Student: Here is the target, a serine protease from Rhodobacterales: MRPFFLSILMLAGMPALADPMGLERVNALRDVQGLKPLVYDGRLAQAAQTHASDMAEHDYFSHKGRDGTDVGRRAAMAGYQWCFVAENIAKGQQSLDEVMTGWTDSPGHYRNMVDSRAEEMGLVQADSEVWVMVLGAPC

And here is the starting binder, a nanobody: EVQLVESGGGLVQPGGSLRLSCAASGGTFSTNYMGWFRQAPGKEREFVAAIHSKFGVTAYADSVKGRFTISADNSKNTAYLQMNSLKPEDTAVYYCAKRVSLDSYDWGQGTLVTVSS

In silico complex, binder last:
Amino acid sequence: MRPFFLSILMLAGMPALADPMGLERVNALRDVQGLKPLVYDGRLAQAAQTHASDMAEHDYFSHKGRDGTDVGRRAAMAGYQWCFVAENIAKGQQSLDEVMTGWTDSPGHYRNMVDSRAEEMGLVQADSEVWVMVLGAPC
Amino acid sequence: EVQLVESGGGLVQPGGSLRLSCAASGGTFSTNYMGWFRQAPGKEREFVAAIHSKFGVTAYADSVKGRFTISADNSKNTAYLQMNSLKPEDTAVYYCAKRVSLDSYDWGQGTLVTVSS
Repeated sequence: MRPFFLSILMLAGMPALADPMGLERVNALRDVQGLKPLVYDGRLAQAAQTHASDMAEHDYFSHKGRDGTDVGRRAAMAGYQWCFVAENIAKGQQSLDEVMTGWTDSPGHYRNMVDSRAEEMGLVQADSEVWVMVLGAPC
Repeated sequence: EVQLVESGGGLVQPGGSLRLSCAASGGTFSTNYMGWFRQAPGKEREFVAAIHSKFGVTAYADSVKGRFTISADNSKNTAYLQMNSLKPEDTAVYYCAKRVSLDSYDWGQGTLVTVSS
């Protein structure tokens, strides 16, 4: 295989650490807007996973969970004490590229990803086509 | 540390076009950000356009949206600014910028664009 001279992550001897899903993509949007990059947060990812799995398993599509929770409550239940929280959901896209394009082209979803208050994120895909991104900042 | 060399500036009539180039070399390229700023006489330097070269994501100042297009050629570490429908208000020294960190840029020497009849 050809050597990768641009970085250590393409060297065959050790796999690079996986970039958390979607983080680099959101941070590219934020970079051109002059915003601080987000940091991936496992608690926000857990809140996203819980909601994505629930929507996929029970075949519904809503920011409101079947238990009546919203994203703020789900984040708190995952142990995230937030002063800012927002959520993007999508259904039907088969790849990260498709879902990111759709969210970027949607003004409300785009605003969530480039909100200057956001500091952290999580993004998950459930089953084949349900996606949940949670953005937040602690108090 | 990063050397940035702008080219393509000049004198052009209103309504005309120019294409600026910015070639980056040397130093450490810790980000994918390439940007263009401009400074008219007696004014503060202002943002014009930026591109994230890995993903092709762009941003533009409102005053240039629809008229200017930023692009990048990663194989050459070069960014381009295609400037169409130029107006006298676009007259400025145009600076290329490479983001080094959130608050820090490397700057080129600038290239003068004059839009005048």

Where do they meet?

Tutor: On a helical stretch of the target that includes E24, A28, D31 and V32, and the following loop around K36. The nanobody, numbered sequentially along its chain, makes most of its contacts through CDR2. All structures here are modelled, and effects on binding are predicted from them rather than measured.

Student: The first round is H52W/F55H in CDR2. H52 rests on target A28 and D31, and F55 on target E24, R25 and A28. Should this variant bind worse?

Tutor: Yes, it is predicted to bind far worse, and no reliable pose emerges. Tryptophan may crowd the helix, or histidine may cover it less well than phenylalanine.

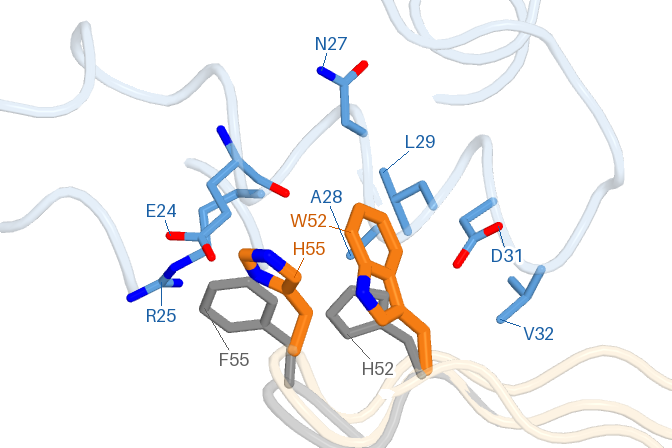
H52W/F55H overlaid on the parent pose, with old side chains gray, new ones orange, and target residues, including E24, A28 and D31, blue. Here and below, any dashes link polar atoms that lie close in one sampled model; the text goes by what most predictions agree on, which may be fewer bonds.

Student: Binder A59, in CDR2, touches target V32. Does A59V gain or lose affinity?

Tutor: It loses predicted affinity, and its placement becomes uncertain. There may be too little room for a branched side chain.

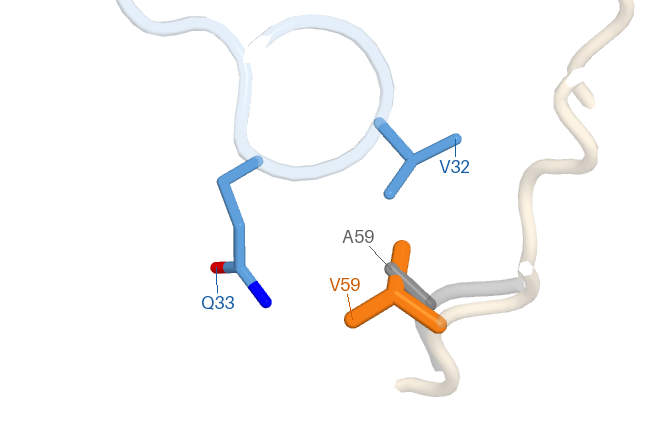
A59V beside target V32 and Q33.

Student: Binder V57, also in CDR2, sits against target A28, L29 and V32. Is V57L an upgrade?

Tutor: No, it is a large predicted downgrade, without a dependable pose. Leucine is also hydrophobic, so its length or shape is the likely problem.

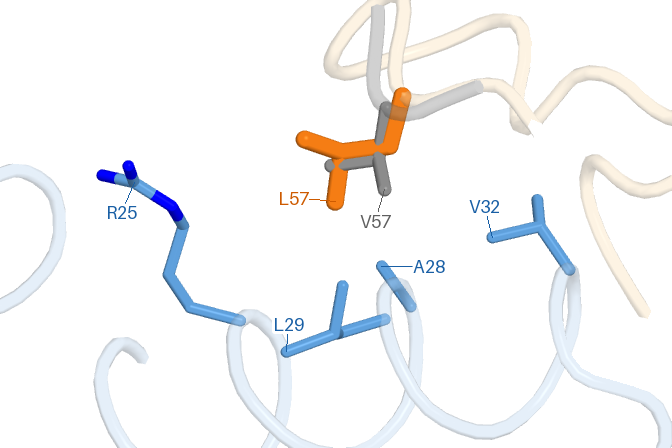
V57L near target A28, L29 and V32.

Student: Should V57Y, facing that same patch, bind worse than the parent sequence?

Tutor: Yes, far worse in the prediction, again with no settled pose. A bulky ring probably cannot fit so near the helix.

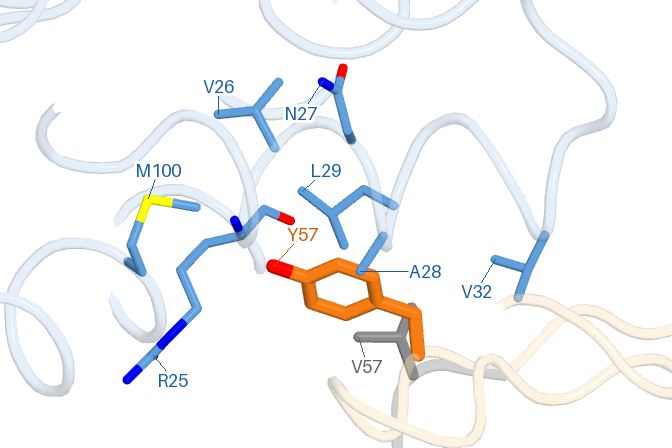
V57Y overlaid on the parent pose near target A28, L29 and V32.

Student: Tell me whether V57A gains or loses affinity there.

Tutor: It gains predicted affinity and becomes the parent sequence. Alanine still reaches target A28, L29 and V32. Binder L102 picks up target L35, while binder K54 stops packing against target E24 but keeps their salt bridge. Since both larger residues fare badly, a smaller one plausibly lets the helix sit more comfortably.

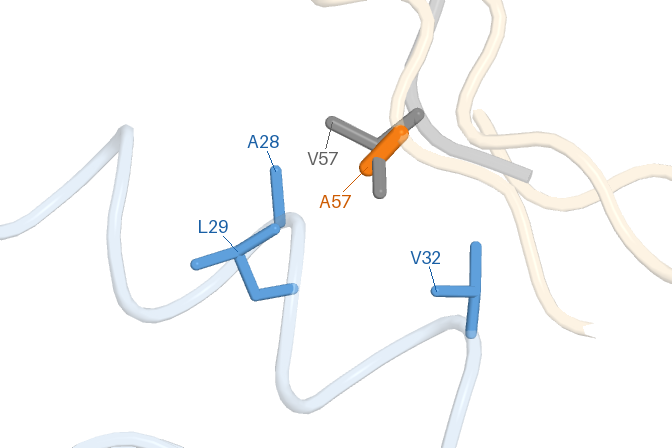
V57A facing target A28, L29 and V32.

Student: K54H/A59Y changes the lysine paired with target E24 and the alanine on target V32. Is it an upgrade?

Tutor: No, it is a steep predicted downgrade, with no trustworthy pose. Mostly neutral histidine would likely forfeit the salt bridge, and tyrosine may overfill a spot that already disfavors valine. Either could be responsible.

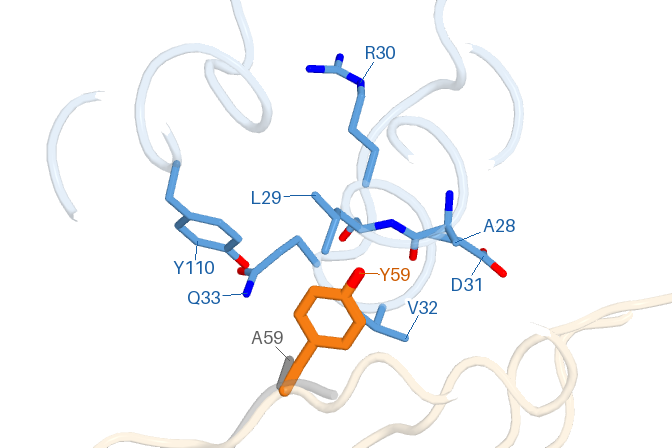
A59Y overlaid on the parent pose near target D31, V32 and Q33.

Student: Binder T31, in CDR1, has no consistent contact with the target. Should T31S bind worse?

Tutor: No, it is expected to bind about the same, and T31 stays. Serine makes no lasting contact either, so the methyl group seems to matter little.

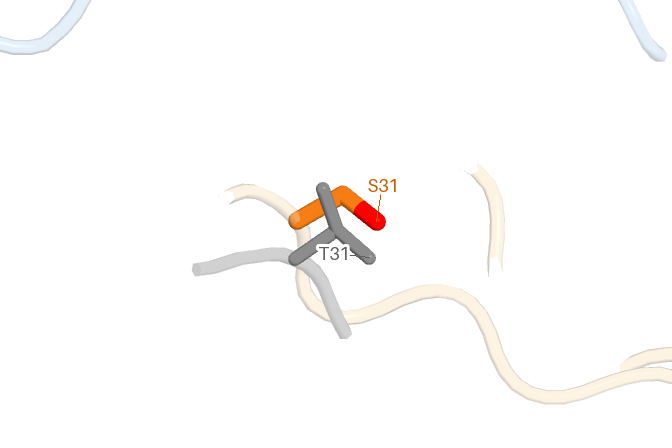
T31S, with no target residue close enough to show.

Student: Binder Y105, in CDR3, also lacks a stable contact. Does Y105F gain or lose affinity?

Tutor: It gains computed affinity and is carried forward. Phenylalanine stays off the target too, so the contacts do not explain the gain.

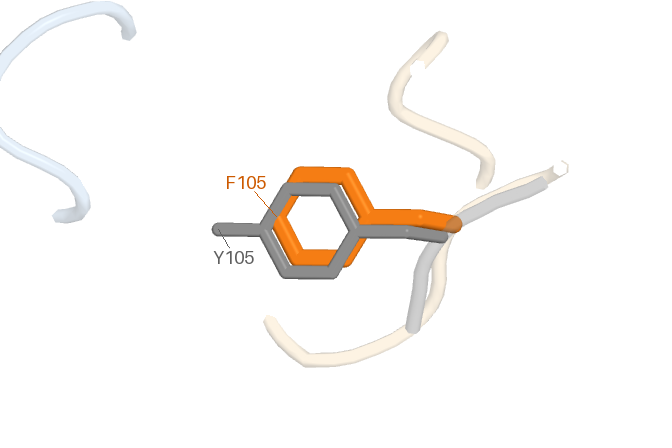
Y105F, with no target residue within drawing range.

Student: Is Y33F/F55Y an upgrade? Y33, in CDR1, lies against target D31 and V32, and F55 covers target E24, R25 and A28.

Tutor: Yes, it is a predicted upgrade, and both edits join the parent sequence. Binder F33 keeps the same partners, while Y55 adds a contact with target M21 and a hydrogen bond to target E24. That bond is an appealing explanation, but neither edit is tested alone.

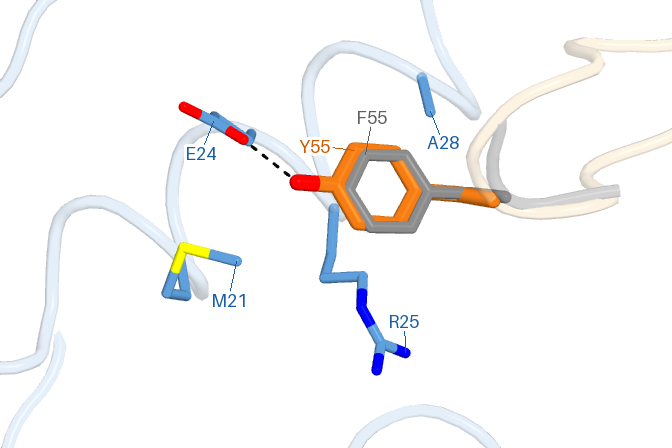
F55Y among target M21, E24, R25 and A28.

Student: Binder L102, in CDR3, leans on target L35 and K36. Should L102G bind worse?

Tutor: Yes, weaker binding is predicted. Glycine loses hold of the loop, and binder Y55 loses target M21. Leucine probably supplies useful nonpolar surface against the target's leucine and the carbon stem of its lysine.

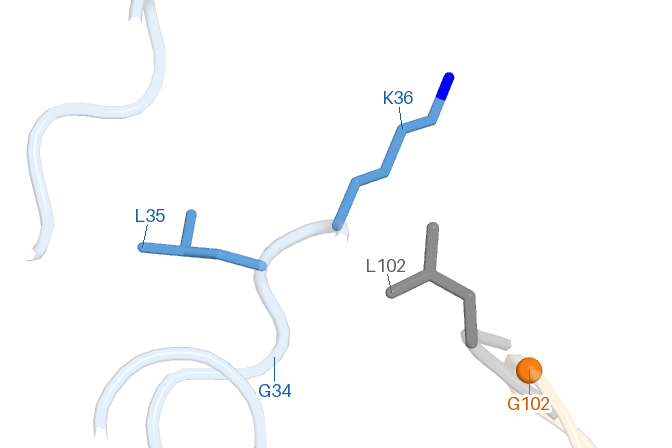
L102G beside target G34, L35 and K36.

Student: Binder I51, in CDR2, only grazes target V32. Binder R99, in CDR3, forms a salt bridge with target D31 and a hydrogen bond to its backbone. Does I51L/R99F gain or lose affinity?

Tutor: It loses a great deal of predicted affinity, and no clear pose remains. Phenylalanine can make neither of arginine's polar interactions, though I51L may contribute too.

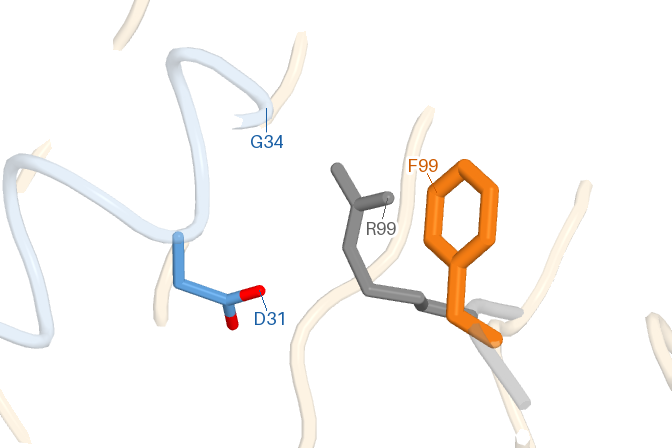
R99F overlaid on the parent pose near target D31 and G34.

Student: F33Y/M34R restores tyrosine against target D31 and V32 and replaces its CDR1 neighbour, which has no regular target contact. Is it an upgrade?

Tutor: Yes, the predictions favor it, and it becomes the parent sequence. Binder Y33 touches the same residues and R34 finds no steady partner on the target, so the contacts reveal neither the reason nor which edit helps.

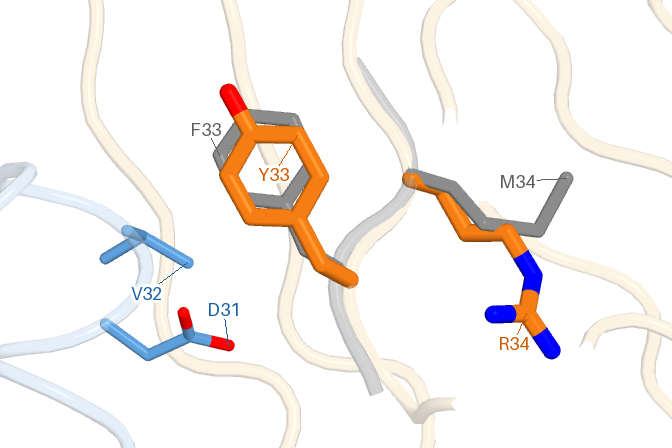
F33Y/M34R with target D31 and V32.

Student: Should A50P/L102P bind worse? A50, in CDR2, meets target V32, and L102 meets target L35 and K36.

Tutor: Yes, it is expected to bind far worse. Binder P50 still touches target V32, and binder A57 regains a contact there that had lapsed, but P102 lets go of the loop. That loss may hurt, as may proline's backbone restrictions at either position.

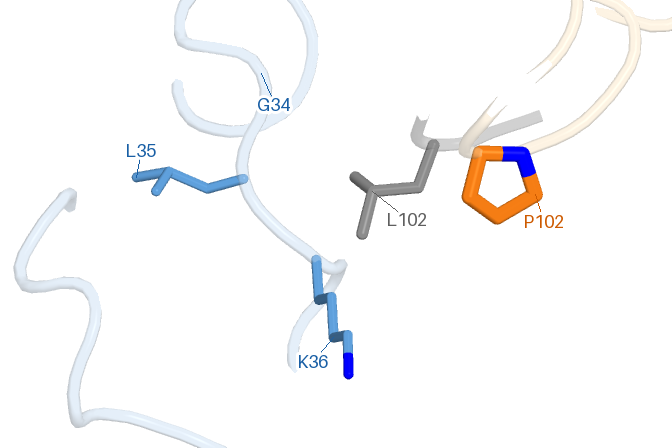
L102P beside target G34, L35 and K36.

Student: R99V alone replaces the arginine paired with target D31. Does it gain or lose affinity?

Tutor: It loses predicted affinity heavily, leaving no convincing pose. Valine is short and uncharged, and this single edit strengthens the inference that the arginine anchors the interface.

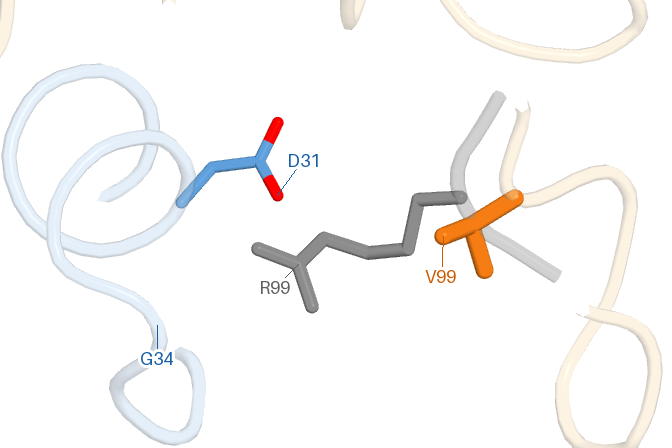
R99V overlaid on the parent pose near target D31 and G34.

Student: Binder Y55 lies across target E24, R25 and A28 and hydrogen bonds to that glutamate. Is Y55Q an upgrade?

Tutor: No, it is a major predicted downgrade, and the pose is unresolved. Glutamine can donate hydrogen bonds, but it lacks the broad ring that tyrosine and phenylalanine offer, which is probably what this surface needs.

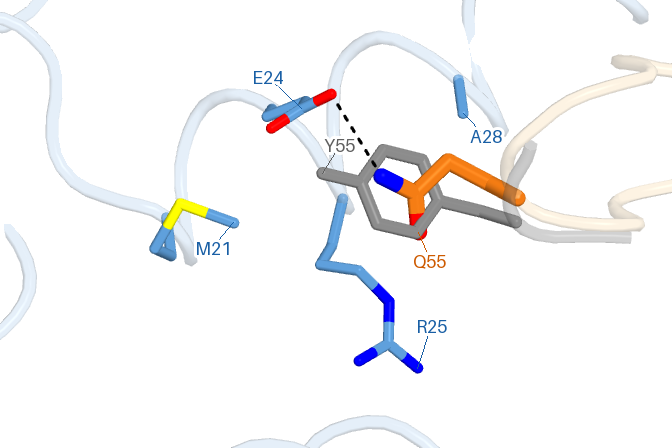
Y55Q among target M21, E24, R25 and A28.

Student: Should L102E, replacing the leucine on target L35 and K36, bind worse?

Tutor: Yes, modelled binding is weaker. Glutamate only brushes target K36 and forms no salt bridge. An opposite charge nearby apparently does not repay the lost hydrophobic packing.

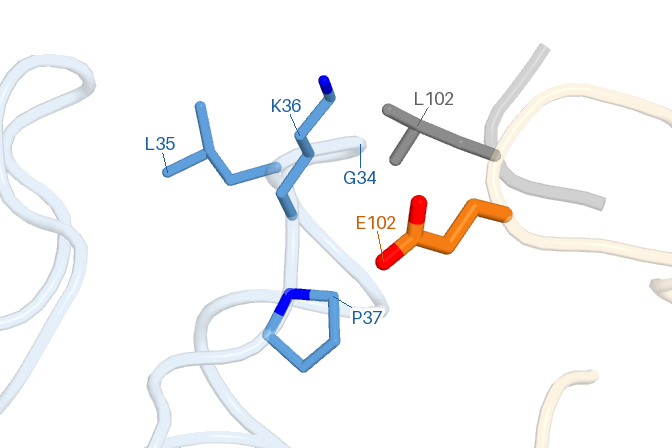
L102E near target L35, K36 and P37.

Student: A50K/L102I changes the alanine on target V32 and that same leucine. Does it gain or lose affinity?

Tutor: Predicted affinity falls sharply, and the binder cannot be placed reliably. A long, charged lysine may fit poorly against valine, although isoleucine's different branching could also cost something.

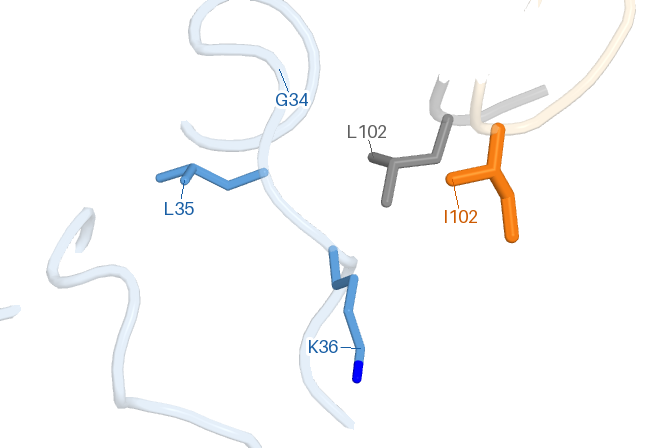
L102I overlaid on the parent pose near target G34, L35 and K36.

Student: Binder D103, in CDR3, makes no persistent target contact. Is D103Y an upgrade?

Tutor: No, it is a predicted downgrade. Tyrosine gains no stable contact, so the interface offers no explanation.

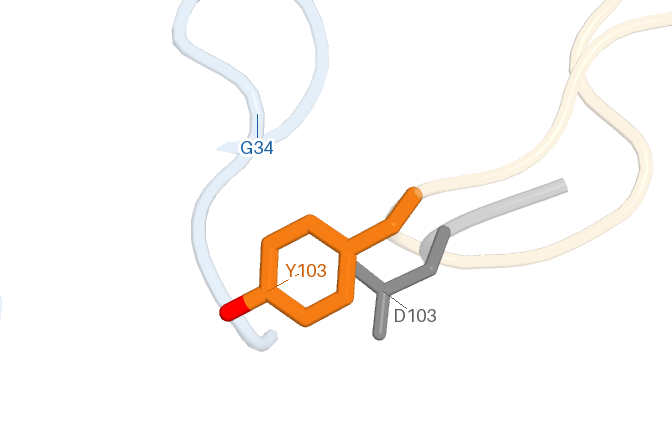
D103Y near target G34.

Student: Which design comes out best?

Tutor: The one carrying M34R/F55Y/V57A/Y105F, which has a confidently modelled interface and is predicted to bind far better than the start: EVQLVESGGGLVQPGGSLRLSCAASGGTFSTNYRGWFRQAPGKEREFVAAIHSKYGATAYADSVKGRFTISADNSKNTAYLQMNSLKPEDTAVYYCAKRVSLDSFDWGQGTLVTVSS

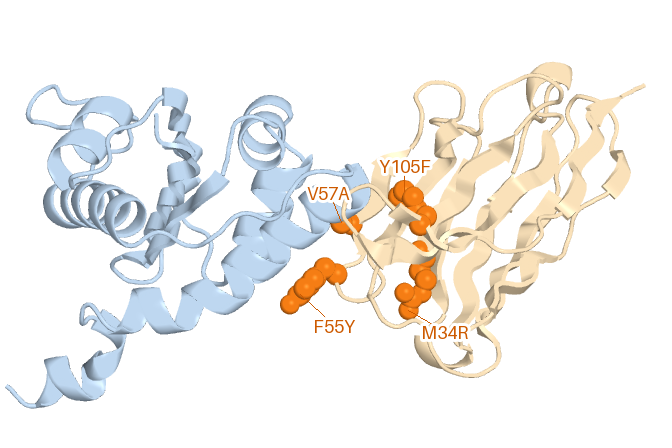
The final complex, with the target pale blue, the binder pale orange, and side chains that differ from the start as orange spheres.

Student: So what does this target want from a binder?

Tutor: The predictions favor small side chains facing target A28, L29 and V32, with alanine at binder positions 50, 57 and 59. Around these they favor rings: binder Y33 on target D31 and V32, H52 on target A28 and D31, and Y55 across target E24, R25 and A28. The target's acids pair with positive charges, E24 with binder K54 and D31 with binder R99, while binder L102 covers the target loop at L35 and K36.

The evidence is clearest at binder positions 55, 57, 59, 99 and 102, where edits are tested singly. The favored design also includes F105 and R34, although neither steadily touches the target and R34 is never tested alone. The predictions argue against adding bulk at binder 57 or 59, removing the ring at 55 or the arginine at 99, and trading the leucine at 102 for glycine or glutamate.